Designing a minibinder for a Citrobacter core-binding domain protein

A phenylalanine, set among alanine, valine and leucine side chains, marks the largely helical site studied here on a core-binding (CB) domain-containing protein from Citrobacter. Everything said below about structures and binding comes from computed predictions, and none of it was measured.

Target sequence: MTRKVRTENFVKKMSYGTLRELFASFIVYKEREGHRSTVNEYKILLDQLIKRGLITGNETANEITPAQVTQWLQSWAKKGFLAQADKVRKKLHAVFAYGLVDDNDPLNSCA

Starting binder, 81 residues: EEEEEEEELEEEIAELFLELLKEGGKEAEKLAKELIKELEKKLGGPLSPYKKALIFIIGALAFWEQKYKETKRREEEEEEQ

Folding the sequences together gives this model.
């Protein structure tokens, strides 16, 4: 029960799960595709979002507003680091698009 | 190396970008609504509230990218003129 439940609940929970769970699912996906160097970049991004106090990791996507996302990027953009903020934006886009597409089993109106 | 650390130029870009962001909430919503429309068309049905929330986040990210690219393009045009 626990082995299969852990893996399947992890994936299914990512449709309605926390930001930490979404990142973890994405990282596993990237590892399976053999992109190990890229994987570290996403782990670092999650750690930085938490260290900077921008998220706890326990939020769901429903709890995140566009204004908060702008504030995340502005954490990197202040002091003129717009290129670094754009790199963060690209990574965030990949993670959230993964949540939309790879975890897109017919979740809408499934019941 | 993709860092643009020309400090004078980068500061000008940041200031212009932040000024454009003051106008930006409507455009982020517009991009998100366009994305929702395209995805519902491809999926053949309505998206869940969770999926819509993801798309609004992606719309904010796309708005950020659009403004960043506009700012860099404008600076390049002024240099050429």
């Amino acid at each position: 029960m626990t082995r299969k439940v852990r893996t399947e609940n992890f994936v299914k929970k990512m449709s309605y799960g926390t930001l930490r769970e979404l990142f973890a699912s994405f990282i596993v996906y990237k590892e399976r595709e053999g992109h190990r160097s890229t994987v570290n970049e996403y782990k670092i991004l999650l750690d930085q979002l938490i260290k900077r106090g921008l998220i706890t990791g326990n939020e769901t996507a429903n709890e995140i507003t566009p204004a908060q996302v702008t504030q995340w990027l502005q954490s990197w953009a202040k002091k003129g680091f717009l290129a670094q903020a754009d790199k963060v934006r690209k990574k965030l886009h990949a993670v959230f698009a993964y949540g939309l597409v790879d975890d897109n089993d017919p979740l809408n109106s499934c019941a | 190396e993709e860092e643009e650390e020309e400090e004078e130029l980068e500061e000008e870009i940041a200031e212009l970008f932040l000024e454009l962001l003051k106008e930006g909430g409507k455009e982020a919503e517009k991009l998100a609504k366009e994305l929702i429309k395209e995805l519902e068309k491809k999926l053949g049905g309505p998206l869940s509230p969770y999926k819509k929330a993801l798309i609004f986040i992606i719309g904010a990210l796309a708005f950020w990218e659009q403004k960043y690219k506009e700012t860099k393009r404008r600076e390049e045009e002024e240099e050429e003129q």

The starting binder met the target through its third helix. Binder Leu54, Ile57 and Ile58 surrounded that phenylalanine, target Phe96, while binder Leu61, Trp64, Glu65 and Tyr68 continued toward target Arg89 and Leu82. Each step made several binder edits to the current lead, meaning the best design up to that point.

Step 1. Y50R + Y68H was predicted to bind far worse than the start and was dropped. These tyrosines lay at opposite ends of the binder's contact strip, Tyr50 against target Tyr16 and Ala61, and Tyr68 against target Leu82, Ala83 and Asp86. The variant could not be placed reliably. Trading broad rings for more polar side chains may have loosened either end, or both.

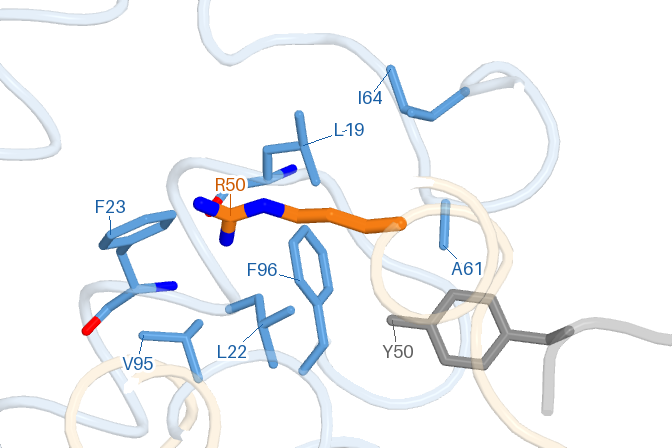
Y50R overlaid on the earlier pose near target Leu22, Ala61 and Phe96, with the old side chain gray, the new one orange and target residues blue. The close-ups each come from a single predicted structure, whose polar contacts are dashed; the discussion ignores those that don't recur across predictions.

Step 2. With A14F + G45E + L61D, predicted affinity was again far lower. Binder Ala14 and Gly45 had made no steady contact, whereas Leu61 had nestled among target Val69, Arg89, Leu92 and His93. No dependable complex emerged. Burying a carboxylate is costly, so the aspartate is the likeliest cause, even with an arginine nearby.

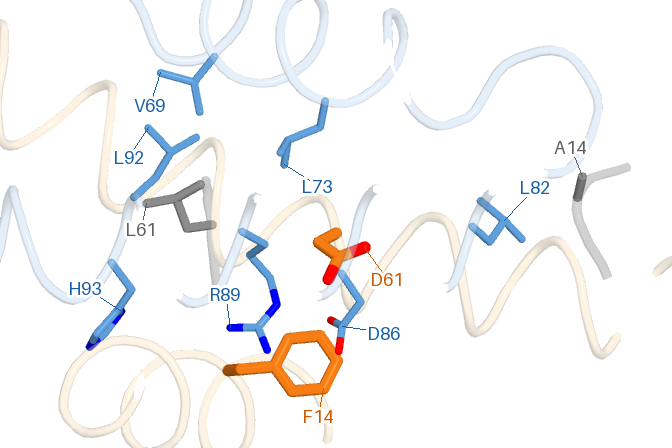
L61D and A14F overlaid on the earlier pose, with target Val69, Leu82, Arg89, Leu92 and His93.

Step 3. I13A + L61I was also predicted to bind far worse, leaving the start as the current lead. Binder Ile13, in helix 1, had no lasting target contact, and the variant's position was uncertain. Isoleucine is as hydrophobic as leucine but branches nearer the backbone, so the pocket by target Val69 and Leu92 may select for shape too. An effect of Ala13 on the binder's fold cannot be excluded.

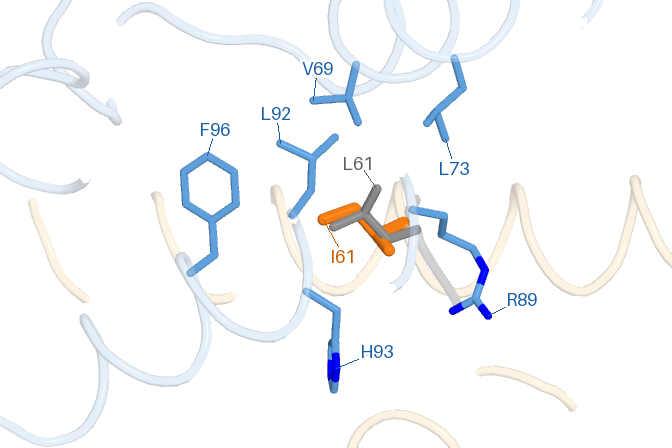
L61I among target Val69, Leu73, Arg89, Leu92, His93 and Phe96.

Step 4. A53G + F56Y was predicted to bind better and became the current lead. In helix 3, Gly53 only grazed target Ala61 and Asn62, where alanine had packed, while Tyr56 settled against target Pro66, which phenylalanine had hardly reached. The binder shifted, bringing its Leu18 onto target Gln74 and its Leu21 onto target Thr70, which binder Trp64 released. Aromatic rings stack well on proline, and losing a methyl may have allowed the shift, but neither edit was tested alone.

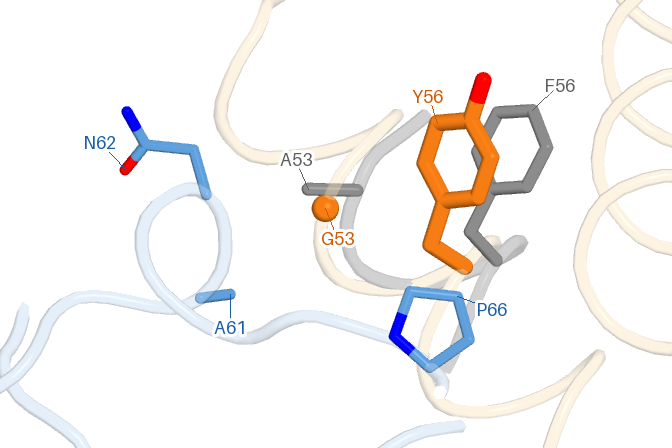
A53G and F56Y beside target Ala61, Asn62 and Pro66.

Step 5. I13F + L18F + I57Y lowered predicted affinity and was discarded. Binder Tyr57 kept isoleucine's contacts with target Ala61, Ile64, Val69 and Phe96 and hydrogen-bonded to the backbone of the first two. In helix 1, Phe18 added target Leu73 and Ala77, while Phe13 lost a faint touch on target Leu82. Binder Lys51, however, lost its hydrogen bond to the backbone of target Leu100. Accommodating larger rings may have cost more than the new contacts returned.

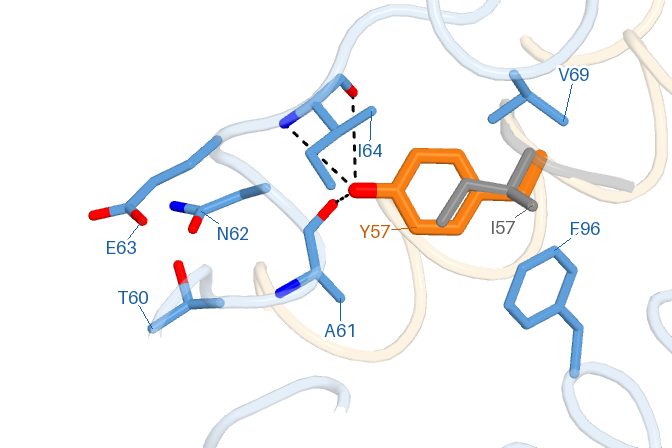
I57Y with target Ala61, Ile64, Val69 and Phe96.

Step 6. L18R + Y56F left predicted affinity about the same, so the current lead stayed. Binder Arg18 only brushed target Gln74, where leucine had packed, and Phe56 lost tyrosine's contact with target Pro66. Neither contact appeared essential, which cautions against crediting the tyrosine alone for step 4.

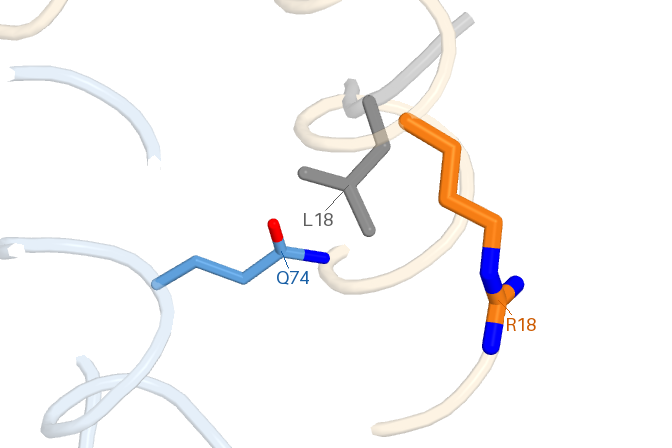
L18R near target Gln74, with the old binder laid onto the new pose.

Step 7. A14V + L18S was predicted to bind about as well as the current lead and was not kept. Binder Ala14 had rested on target Leu82 and binder Leu18 on target Gln74, and neither replacement held a contact. Binder Glu10 also left target Gly80. These helix 1 contacts seemed to contribute little.

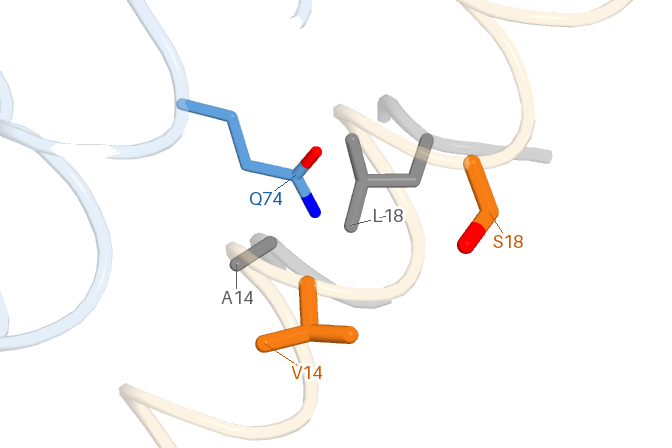
A14V and L18S with target Gln74, the old binder superimposed on the new pose.

Step 8. Predicted affinity was lower for E11F + I58F, which was set aside. Binder Ile58 had lain against target Phe96 and Leu100. The new ring kept the leucine and reached target His93 and Ala97, but left Phe96. In helix 1, Phe11 lost glutamate's contact with target Lys79. A poorer fit at target Phe96 is a plausible cause, though either edit could have contributed.

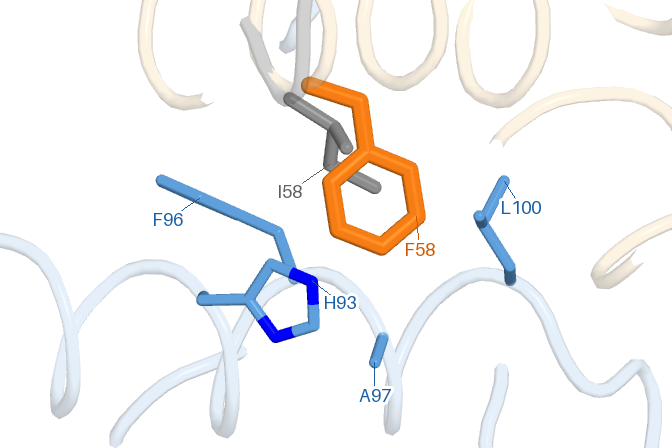
I58F beside target His93, Phe96, Ala97 and Leu100.

Step 9. L31I + I57M + W64F was predicted to bind better, and all three edits were carried forward. Binder Met57 met the same target residues as isoleucine had: Ala61, Ile64, Val69 and Phe96. Binder Phe64 likewise retained tryptophan's contacts with target Leu73, Leu82, Ala85, Asp86 and Arg89, while position 31 in helix 2 stayed off the interface. Binder Leu61 now reached target Phe96, and binder Ala28 met target Pro66. A flexible methionine and a smaller ring may have let helix 3 sit more snugly.

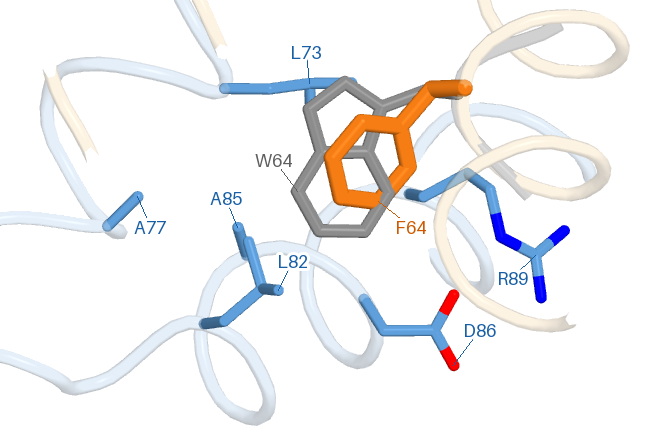
W64F among target Leu73, Leu82, Ala85, Asp86 and Arg89.

Step 10. I13W + Y56H + E65Y was predicted to bind worse and was not retained. Binder Tyr65 still lay against target Arg89 but could not form glutamate's salt bridge. Binder His56 made only glancing contact with target Pro66, and binder position 13 exchanged target Ala77 and Gly80 for Leu82. The lost charge pair is the simplest explanation, although it was not isolated.

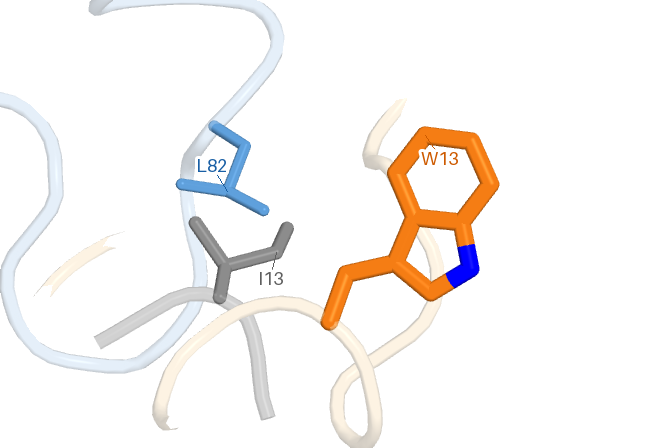
I13W near target Leu82, with the old binder laid onto the new pose.

Step 11. For I55L + I58V + E65R, predicted affinity was far lower, and the current lead stood. Binder Ile55 and Ile58 had both covered target Leu100, and binder Glu65 had paired with target Arg89. The variant found no convincing placement. Setting arginine opposite arginine probably introduced repulsion, and the other edits may have thinned the hydrophobic packing.

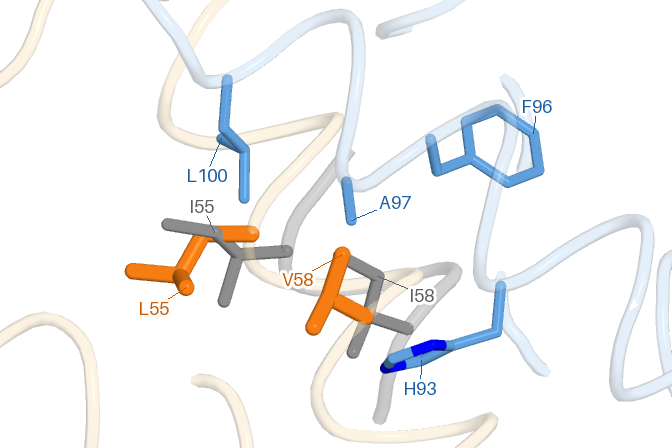
I58V and I55L with target His93, Phe96, Ala97 and Leu100.

Step 12. G53V + M57L + Y68V was predicted to bind far worse and was dropped. With no trustworthy pose, only the old contacts offer clues. Valine at binder position 53 may have crowded target Ala61 and Asn62, and leucine may have fitted beside target Phe96 less readily than methionine. Binder Val68 would also lack tyrosine's reach across target Leu82, Ala83 and Asp86.

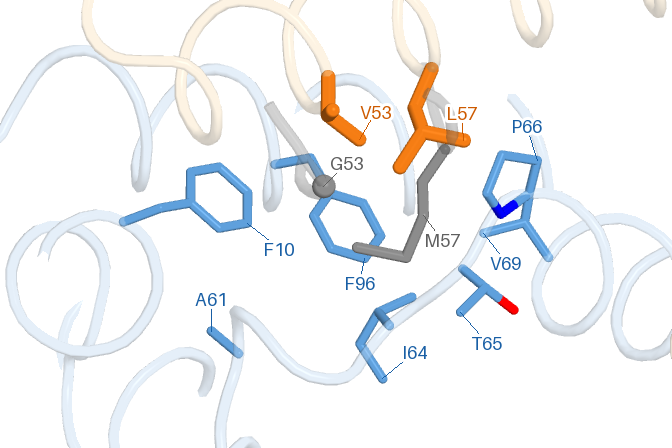
M57L and G53V near target Ala61, Ile64, Pro66, Val69 and Phe96.

Step 13. S48N + F64L gave far lower predicted affinity and was rejected. Binder position 48, in a loop, held no target contact before or after. Binder Leu64 kept target Leu73 and gained Thr70, but gave up the ring's contacts with target Leu82, Ala85, Asp86 and Arg89. This suggests that spanning the two target helices took an aromatic ring's length and breadth.

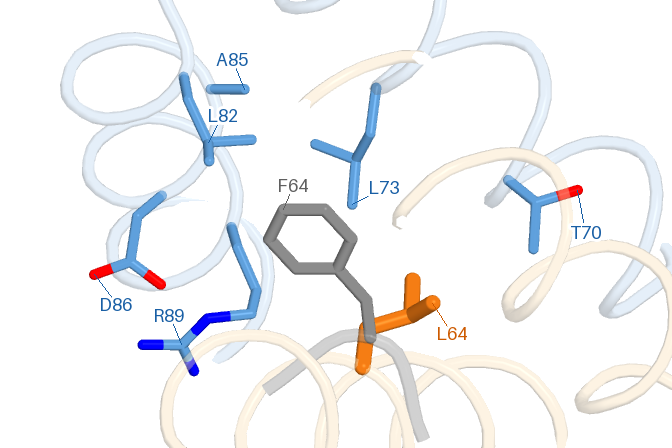
F64L with target Thr70, Leu73, Leu82, Ala85, Asp86 and Arg89.

Step 14. L21Y + A28G raised predicted affinity and became the current lead. In a binder loop, Leu21 had packed against target Ala67, Thr70 and Gln71, whereas Tyr21 merely skimmed target Gln74. In helix 2, Gly28 retained little of alanine's contact with target Pro66. A backbone hydrogen bond appeared from binder Phe17 to target Gln74, but both edited positions lost packing, so the contacts explain the gain poorly.

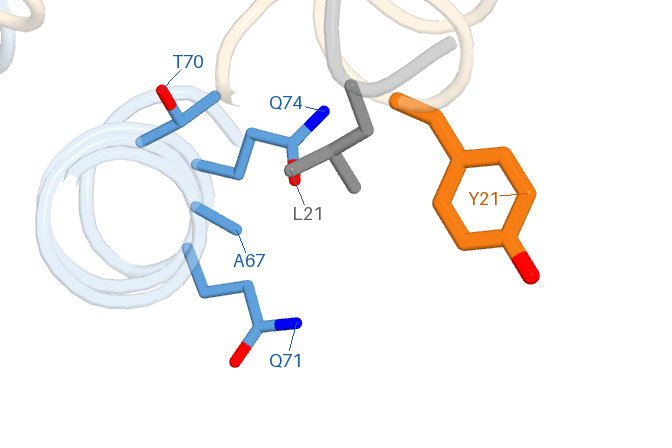
L21Y beside target Ala67, Thr70, Gln71 and Gln74.

Step 15. G28A + K51M + Y56W was predicted to bind far worse and went no further. Binder Lys51 had packed against target Leu100, hydrogen-bonded to its backbone and formed a salt bridge with target Asp102. Methionine can supply neither polar link, and tryptophan may have been too bulky beside target Pro66. The complex was too uncertain to check either idea, though alanine at binder position 28 had been tolerated earlier.

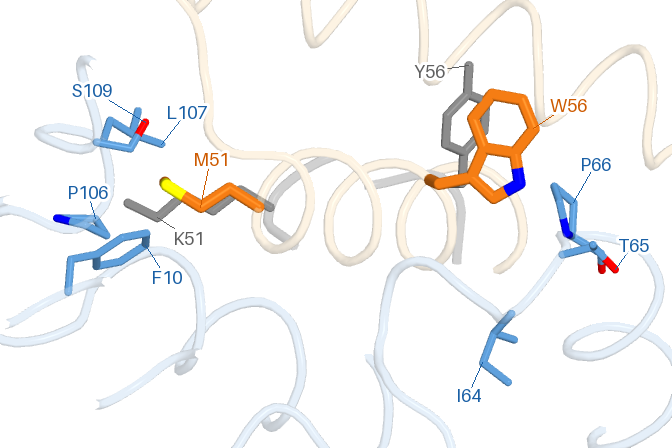
K51M and Y56W with target Ile64, Pro66, Pro106 and Leu107.

Step 16. Predicted affinity was essentially unchanged by A14L + L18W, and the current lead was kept. By now neither helix 1 position made steady contact with the target, and the larger side chains made none either. Added hydrophobic bulk apparently offered nothing without a surface to meet.

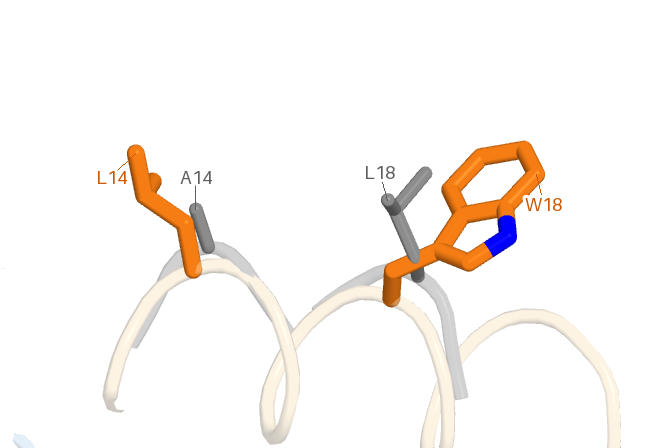
L18W and A14L, with no target residue near enough to be drawn.

Step 17. I58V + F64Y was predicted to bind far worse and was discarded. Binder Val58 preserved isoleucine's contacts with target His93 and Phe96. Binder Tyr64 stayed on target Leu73 but left Ala85 and Arg89, hydrogen-bonding instead to target Thr70. Binder Phe17 also lost its bond to target Gln74. The hydroxyl's need for a partner may have drawn the ring out of its seat, much as leucine had strayed in step 13, though the valine may share the blame.

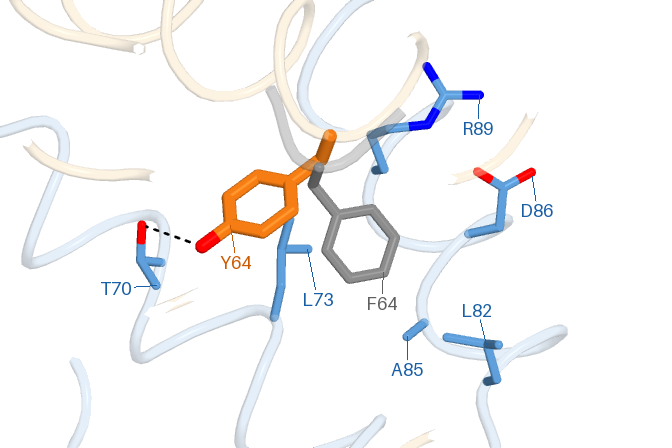
F64Y among target Thr70, Leu73, Ala85, Asp86 and Arg89.

Step 18. With I13T + G24P + P46K, predicted affinity was higher, and the variant became the current lead. Binder Pro24 packed against target Thr70, which glycine had scarcely touched, and binder Tyr21 joined it there. Binder Thr13 kept isoleucine's contact with target Leu82, and loop position 46 stayed clear of the target. Proline may have added surface while stiffening the start of helix 2. The bond from binder Phe17 to target Gln74 disappeared, so it was apparently dispensable.

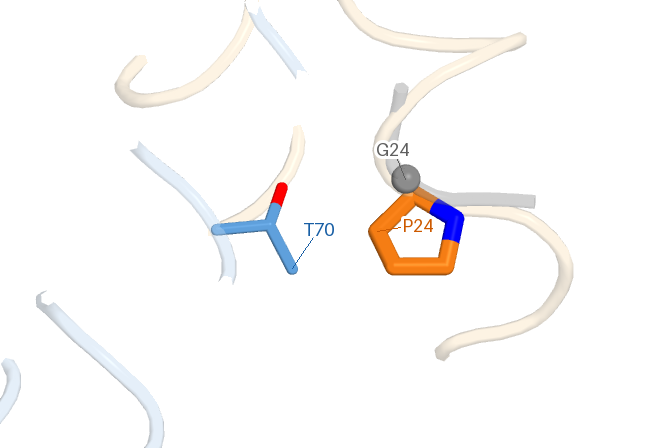
G24P beside target Thr70.

Step 19. T13V + Y50W + E65Y was predicted to bind far worse and was not adopted. Binder Tyr50 had rested on target Ala61, whereas Trp50 also spread over target Met14, Ser15, Leu22 and Gly99 and hydrogen-bonded to the backbone of target Gly17. Yet binder Tyr65 again forfeited the salt bridge to target Arg89, and binder Val13, Tyr21 and Ile58 lost target Leu82, Thr70 and His93, respectively. Gains at one end may have unsettled the rest of the interface.

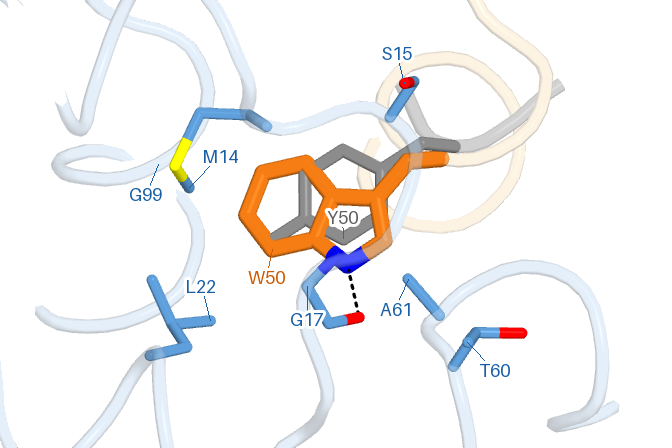
Y50W with target Met14, Ser15, Gly17, Leu22, Ala61 and Gly99.

The best design overall came from step 18 and combined the edits of steps 4, 9, 14 and 18. It was predicted to bind far better than the start, with a confidently modelled interface.

Final binder: EEEEEEEELEEETAELFLELYKEPGKEGEKIAKELIKELEKKLGGKLSPYKKGLIYMIGALAFFEQKYKETKRREEEEEEQ

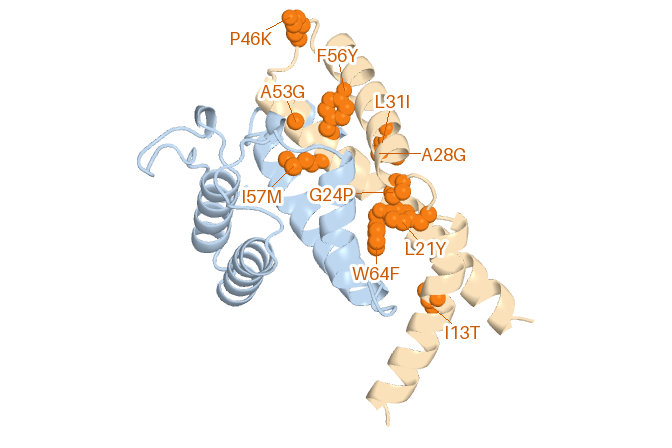
The whole final complex, with the target pale blue, the binder pale orange and side chains that differ from the start as orange spheres.

Against this target, the predictions favored a helix with a closely fitted hydrophobic face. Binder Leu54, Met57, Ile58 and Leu61 gathered around target Phe96, flanked by binder Ile55 on target Leu100 and binder Ala60 on target Pro66 and Val69. Leucine was favored at binder position 61, and an aromatic ring without a hydroxyl at 64, bridging target Leu73, Ala85 and Arg89. Polar links framed this face, from binder Lys51 to the backbone of target Leu100 and from binder Glu65 to target Arg89. The favored designs also kept tyrosines at binder positions 50 and 68 and a small residue at 53, while positions 14 and 18 accepted varied side chains.

Because edits came in groups, the cautions are inferences. The predictions disfavored designs with aspartate or isoleucine at binder position 61, leucine or tyrosine at 57 or 64, phenylalanine or valine at 58, or loss of the original charge at 51 or 65. They gave little reward for extra bulk or new hydrogen bonds when the existing contacts of helix 3 were disturbed.